The target is the Smg protein homolog from Gammaproteobacteria.

Target sequence: MNENIVDLLVYLFENYLSEQTNLNEQYTKNNIYSGLEQAGFERNAIDSAFDWLLSVNDDSKQHINQSADAIRVYSPLELSILDEEGVEFISYLESTGILTPTTRELLLNGLLNLNADNIDVDDLQWLALIILFSQPDEEQAFASMESLMFDPPVDHEH

Starting minibinder: SARGMSEEAKRKIVSIMREYRRIKKENDGKARVLLQFAIEKALQEEDKYVIAFYLMLIYVILENQ

Backbone model:
């Protein structure tokens, strides 16, 4: 473990778990950020990940009202981030019920906010899993996504 | 985020997600309990991706206080 991260975790243990007040929340958030940088994560990736995680937890987001038959049309900007395989994978997750219109739009918004390059299916799997994890009413979808990632369907059995 | 992560680290993170969801369901609104889970578990880890995941959990818990 990185020594600076260990020092941060010891600080958190001593100050938040031993009845210290929350007066140092800003200091803690800044040190988490720095710890991630020292672990080798790029600043832009850290910024985008936190912005995305905070936006996904916003309870004021509107639910997307779309019929199950609606076809999502992708913008040129979205297609510049997603290749054809990525679009097909998102469509697959929708067809199986793992993604809803609401969680699909959270995923797509997150991709735009990450300003990502070279997004592949493995990245999409993880982003989808994180979104479903953050949504309290998506326990079954989370389990289905987990199964897909580690025990994918065997196409040859049928 | 998930680049270069070993299969072992991926499985650990998913296991952590399941356990955190259970603890959060039982302790909703109790940030101290959630922080204790994330901090104590992070101190036992050596994989940078697993540690990063715990740090992100801690950040989110603090933001939702």
């Amino acid at each position: 473990m990185n020594e600076n991260i260990v020092d941060l975790l010891v600080y958190l243990f001593e100050n938040y778990l031993s009845e210290q007040t929350n007066l140092n929340e800003q200091y803690t958030k800044n040190n988490i950020y720095s710890g991630l940088e020292q672990a080798g994560f790029e600043r832009n990736a850290i910024d985008s990940a936190f912005d995305w995680l905070l936006s996904v937890n916003d309870d004021s987001k509107q639910h997307i009202n779309q019929s199950a038959d609606a076809i999502r049309v992708y913008s040129p900007l979205e297609l510049s981030i997603l290749d054809e395989e990525g679009v097909e994978f998102i469509s697959y997750l929708e067809s199986t019920g793992i993604l809803t219109p609401t969680t699909r739009e959270l995923l797509l918004n997150g991709l735009l906010n990450l300003n990502a390059d070279n997004i592949d299916v493995d990245d999409l799997q993880w982003l989808a899993l994180i979104i479903l994890f953050s949504q309290p009413d998506e326990e079954q979808a989370f389990a289905s996504m987990e199964s897909l990632m580690f025990d994918p369907p065997v196409d040859h059995e049928h | 985020s998930a680049r270069g992560m070993s299969e072992e680290a991926k499985r650990k993170i998913v296991s952590i997600m399941r356990e955190y969801r259970r603890i959060k369901k039982e302790n909703d609104g109790k940030a101290r309990v959630l922080l204790q889970f994330a901090i104590e578990k992070a101190l036992q880890e050596e994989d940078k991706y697993v540690i990063a995941f715990y740090l992100m959990l801690i950040y989110v818990i603090l933001e939702n206080q």

All structures and binding effects below come from computation, not from measurement.

Step 1: if Q36Y and Y49M are engineered into this binder, the target is predicted to find it a looser partner. Binder Q36, on helix 2, originally rests against target L17, and binder Y49, on helix 3, against target F41. The substitutions add bulk at the first site and remove an aromatic ring at the second. Either could hurt, but the variant cannot be placed reliably on the target, so the starting design remains the running best.

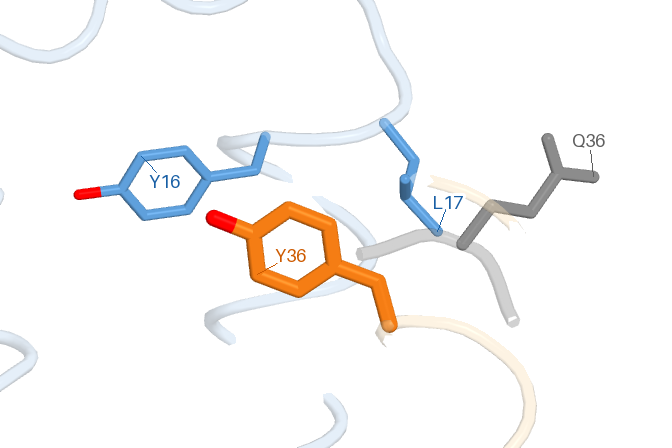
Q36Y overlaid on the earlier pose, with the old side chain in gray, the new one in orange, and target Y16 and L17 in blue. Dashes in these pictures mark polar contacts in a single prediction; some don't hold up in repeat predictions, and the text doesn't count them.

Step 2: with I13L, R21V and L55P, the modelled binder appears to bind less tightly. On helix 1, I13 touches target W126, while R21 hydrogen-bonds to the backbone of target L132 and F133. A valine side chain cannot make those bonds. Proline also probably distorts helix 3, where L55 meets target I5, I32 and L36. No dependable pose emerges to check either idea.

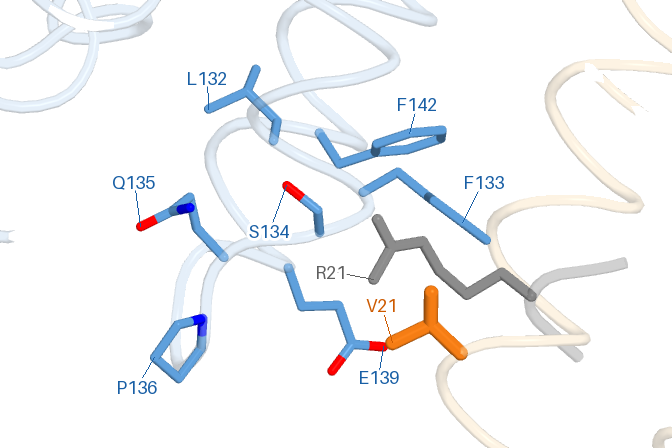
R21V with target L132, F133, E139 and F142.

Step 3 tries K10V and L55W, and the expected effect on affinity is detrimental. Binder K10 lays its long side chain against target W126 and F150, which valine may be too short to reach. Tryptophan may be too large for the aliphatic patch that accommodates binder L55. Both are inferences from the old contacts, since the new placement is uncertain.

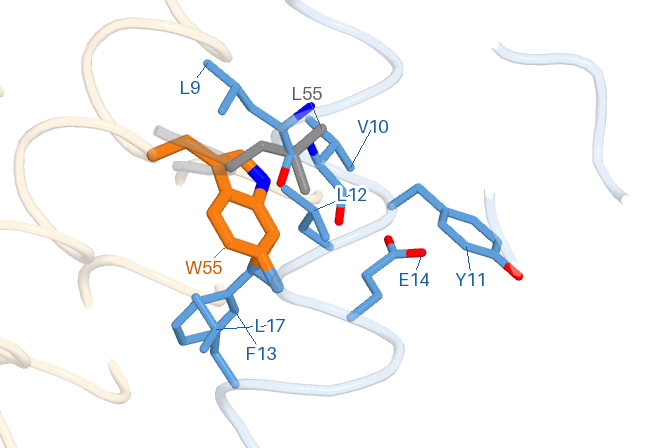
L55W with target L9, L12, F13 and L17.

Step 4: from what the model says, combining K25R, L43M and L55R likely diminishes binding. Binder K25 forms a salt bridge with target E139, and binder L43 touches target L9. Their replacements keep similar chemistry, whereas L55R puts a charge into a hydrophobic patch. That makes it the natural suspect, though it is not isolated and the new contacts are unresolved.

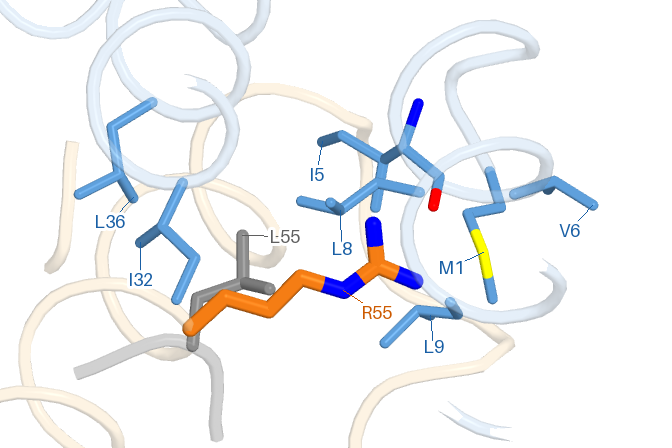
L55R overlaid on the earlier pose, with target I5, I32 and L36.

Step 5: engineered into the running best, K10L, I39V and I58R loosen predicted binding. Binder K10 gives up its charge beside target W126 and F150, and binder I39 shrinks where it meets target L12, F13 and L17. Binder I58 sits against target I32, so arginine there could be costly to bury. The model offers no trustworthy arrangement for this variant.

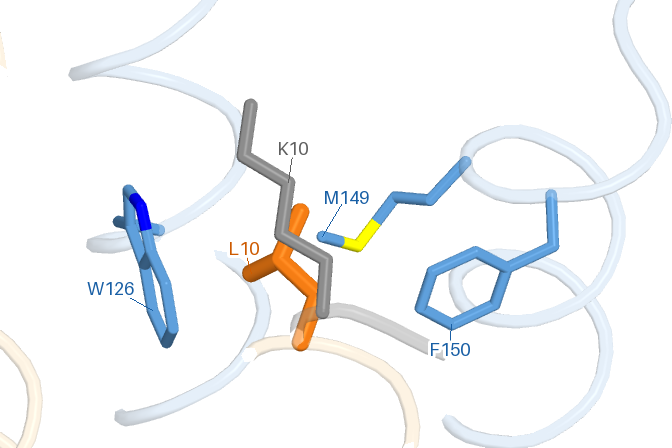
K10L with target W126, M149 and F150.

Step 6: taken together, Y49G and L62I appear roughly binding-neutral in the model. Binder G49 only grazes target A39 and F41, and binder position 62 leaves target Y16, T28 and K29 for F133. The binder shifts, bringing its I23 and L34 onto target F13 and its K30 onto target L17, while its Q36, I39 and A42 lose contacts. Gains may offset losses, and neither substitution is kept.

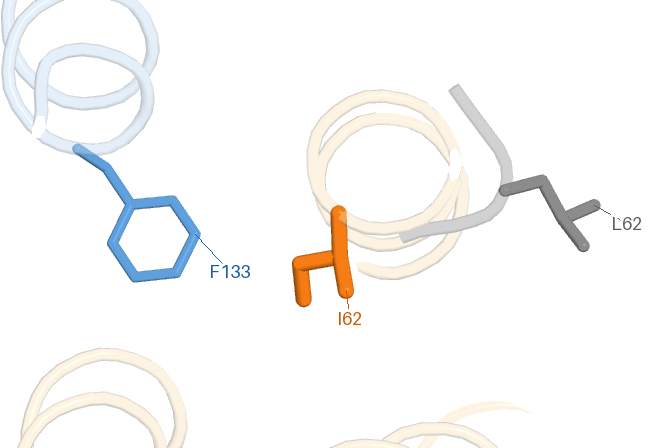
L62I with target F133, the old binder overlaid on the new pose.

Step 7: if V14T, Q36V and E40R go in, the target is expected to find the binder a far looser partner. Binder V14 nestles among target W126, E146 and F150, and threonine brings a hydroxyl into that largely aromatic site. Near target L17, binder Q36 becomes a poorer helix former and the marginal E40 reverses charge. With no reliable pose, the cause stays open.

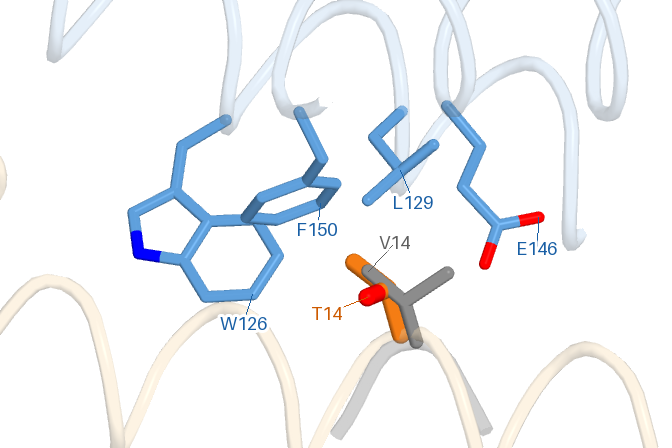
V14T with target W126, L129, E146 and F150.

Step 8: with Q36K, K48E and Y49G, the binder is predicted to hold the target less tightly. Beforehand, binder Q36 touches target L17, binder Y49 leans on target F41, and binder K48 brushes target A39 and F41. The new contacts are uncertain. Y49G is tolerated in step 6, which hints at the charge changes, although it has a different companion there.

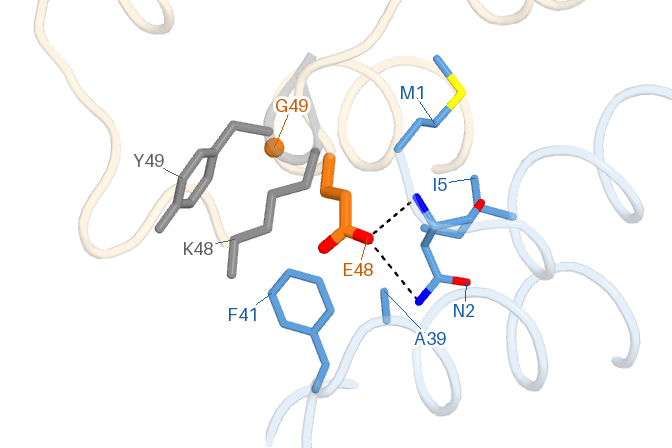
K48E and Y49G with target M1, I5, A39 and F41.

Step 9 tries K25R, M56L and N64L, and the computed effect on affinity is beneficial. Binder R25 preserves the salt bridge to target E139, and binder L56 holds target F50 and L53 while losing A49. At the end of helix 3, L64 settles against target N57, which the asparagine hardly reaches. Binder K48 and F53 also gain contact with target F41 and F133, respectively. Better seating of helix 3 may explain the gain, and all three substitutions enter the running best.

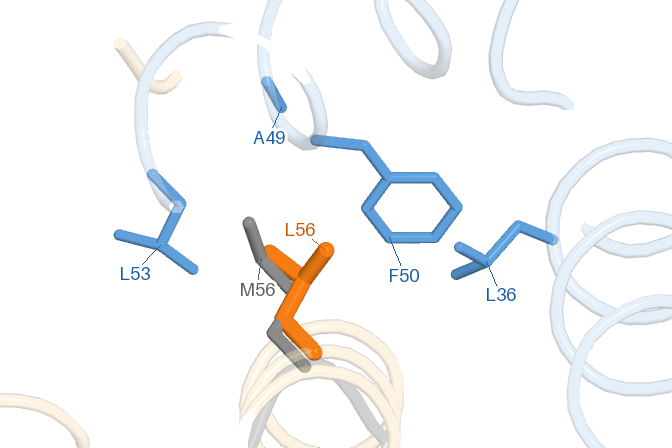
M56L with target L36, A49, F50 and L53.

Step 10: according to the model, R11M with A42Y likely diminishes binding a great deal. Binder R11 lies against target F150, and the small binder A42 against target L9. Tyrosine may not fit where a methyl group does, but the complex is too uncertain to separate that from losing the arginine.

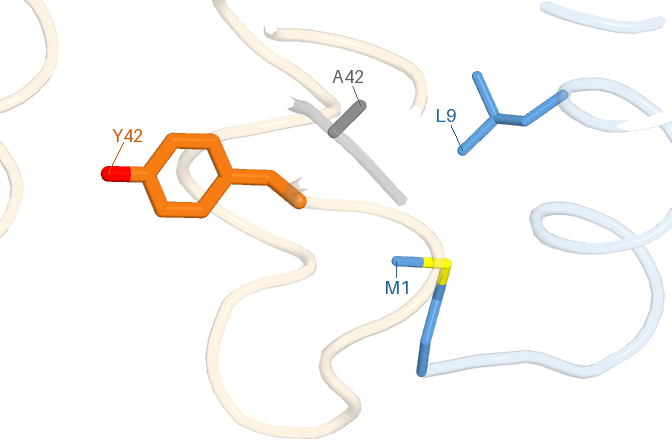
A42Y overlaid on the earlier pose, with target M1 and L9.

Step 11: engineered into the running best, L43I, E63S and L64A sharply loosen predicted binding. Binder E63 makes a salt bridge with target K29 and touches target L54, and serine cannot replace that charge. Alanine offers less surface to target N57, while isoleucine reshapes the side chain facing target L9. A weakened end of helix 3 is plausible, though no firm pose confirms it.

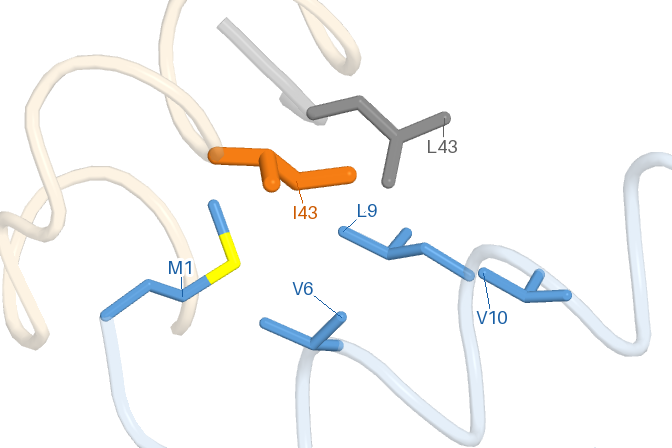
L43I overlaid on the earlier pose, with target M1, V6, L9 and V10.

Step 12: taken as a set, K48L, E63N and L64E appear to disfavor binding in the model. Binder L48 has no stable partner, N63 loses the bridge to target K29 and only skims target Y27, and E64 scarcely reaches target L54 and N57. The binder shifts, with its K30 and L34 moving onto target F13, but its R32 loses a hydrogen bond to the backbone of target Y16. As in step 11, changing binder positions 63 and 64 accompanies a decline.

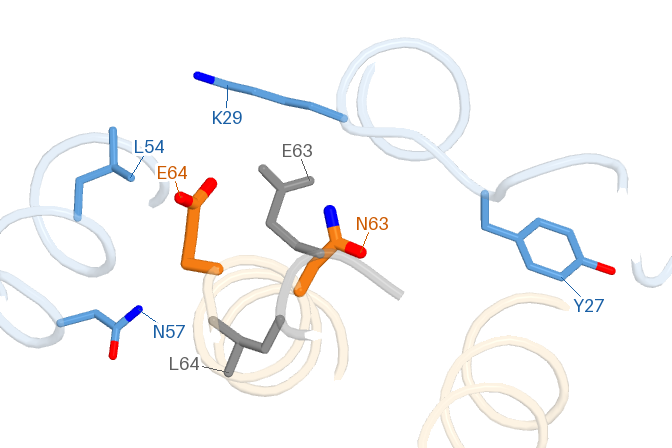
E63N and L64E with target Y27, K29, L54 and N57.

Step 13: if L43P, L56P and L57P are introduced, the target is predicted to find the binder a looser partner. These leucines contact target L9, F50 with L53, and F133, respectively. The variant docks differently: P43 has no steady partner, P56 meets target L17, and P57 meets target Y16 and Y27. Proline lacks the backbone NH that helices rely on, so helices 2 and 3 are probably disturbed.

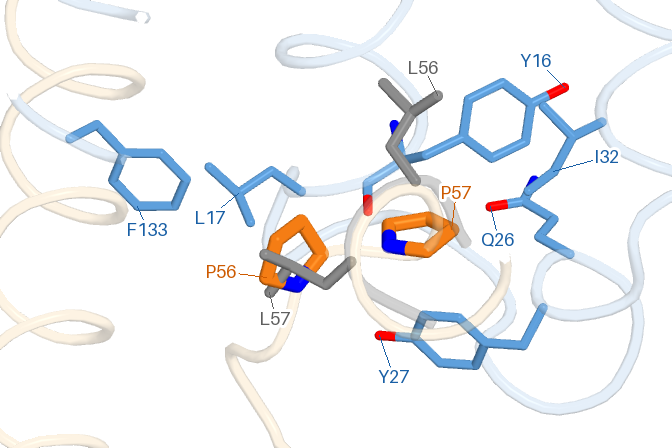
L56P and L57P with target Y16, L17, Y27 and F133, the old binder overlaid on the new pose.

Step 14: with R21K, L43A and L56M, the modelled binder appears to bind more tightly. Binder K21 keeps the arginine's hydrogen bonds to the backbone of target L132, F133 and Q135. Binder A43 nearly lets go of target L9, and the restored M56 touches target F50 but not L53. Binder K48 and Y59 lose contacts too, so the contacts do not explain the improvement. This variant becomes the running best.

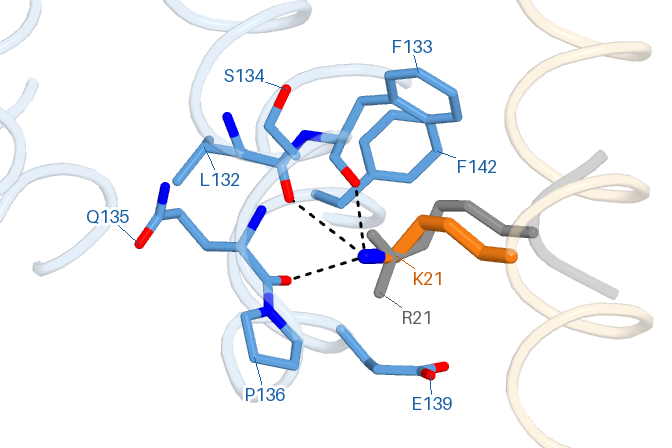
R21K with target L132, F133, Q135, E139 and F142.

Step 15 tries K21R and I39V, and the expected effect on affinity is beneficial. The returning R21 retains those backbone hydrogen bonds but no longer rests on target E139. Binder V39 keeps target L12 while releasing Y16 and L17, and binder R3 gains a hydrogen bond to the backbone of target D117. Neither substitution can be credited alone, and both are carried forward.

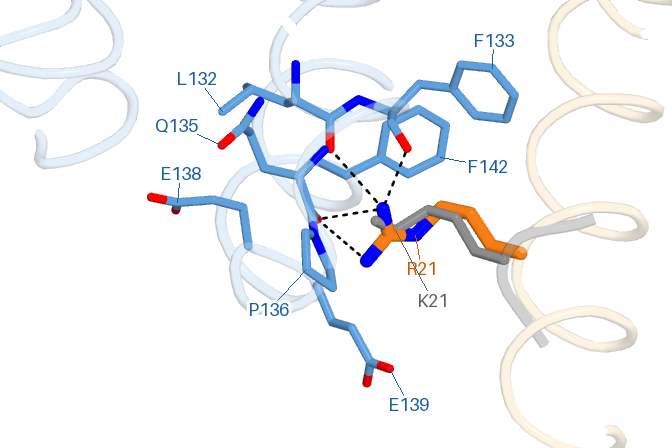
K21R with target L132, F133, Q135, E139 and F142.

Step 16: from what the model says, V14N, Y20L and A42V likely diminish binding severely. Asparagine puts a polar group where binder V14 meets target W126 and F150, leucine removes the ring facing target F133, and valine adds bulk against target L9. The new geometry is unreliable, but the result echoes steps 7 and 10.

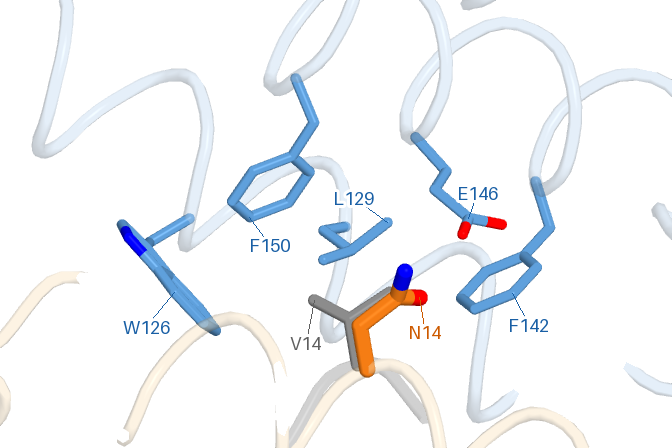
V14N overlaid on the earlier pose, with target W126, E146 and F150.

The best design overall comes from step 15. It differs from the start by K25R, I39V, L43A and N64L, and is predicted to bind far better, with a confidently modelled interface.

Final sequence: SARGMSEEAKRKIVSIMREYRRIKRENDGKARVLLQFAVEKAAQEEDKYVIAFYLMLIYVILELQ

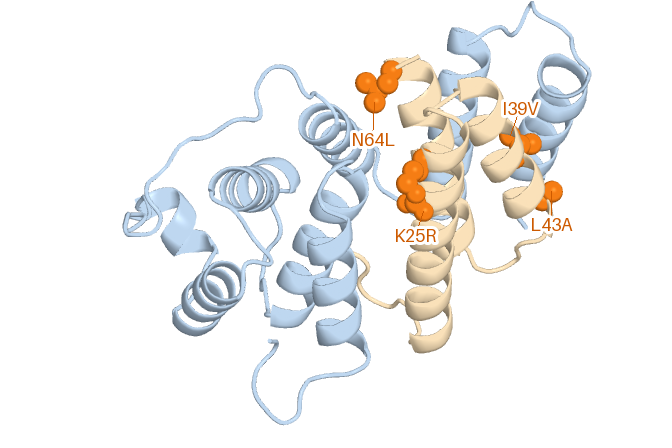
The final complex, with the target in pale blue, the binder in pale orange, and side chains that differ from the start as orange spheres.

For this target, the predictions favor a binder whose helix 1 covers target W126, F133 and F150 with I13, V14, M17 and Y20. Basic side chains surround that patch: binder K10, R18 and R25 pair with target D122, E146 and E139, while arginine or lysine at binder position 21 bonds to the target backbone around F133. On helix 2, small side chains suffice at 39 and 43, and alanine seems preferred at 42, opposite target L9.

On helix 3, they favor aliphatic L55 and I58 near target I32, methionine or leucine at 56 against target F50, an acidic residue at 63 for target K29, and leucine at 64 beside target N57. They disfavor variants with polar residues at binder position 14, extra bulk at 42, arginine at 55 or 58, tryptophan at 55, or prolines within the helices. Every step changes several residues, so each of these preferences remains an inference.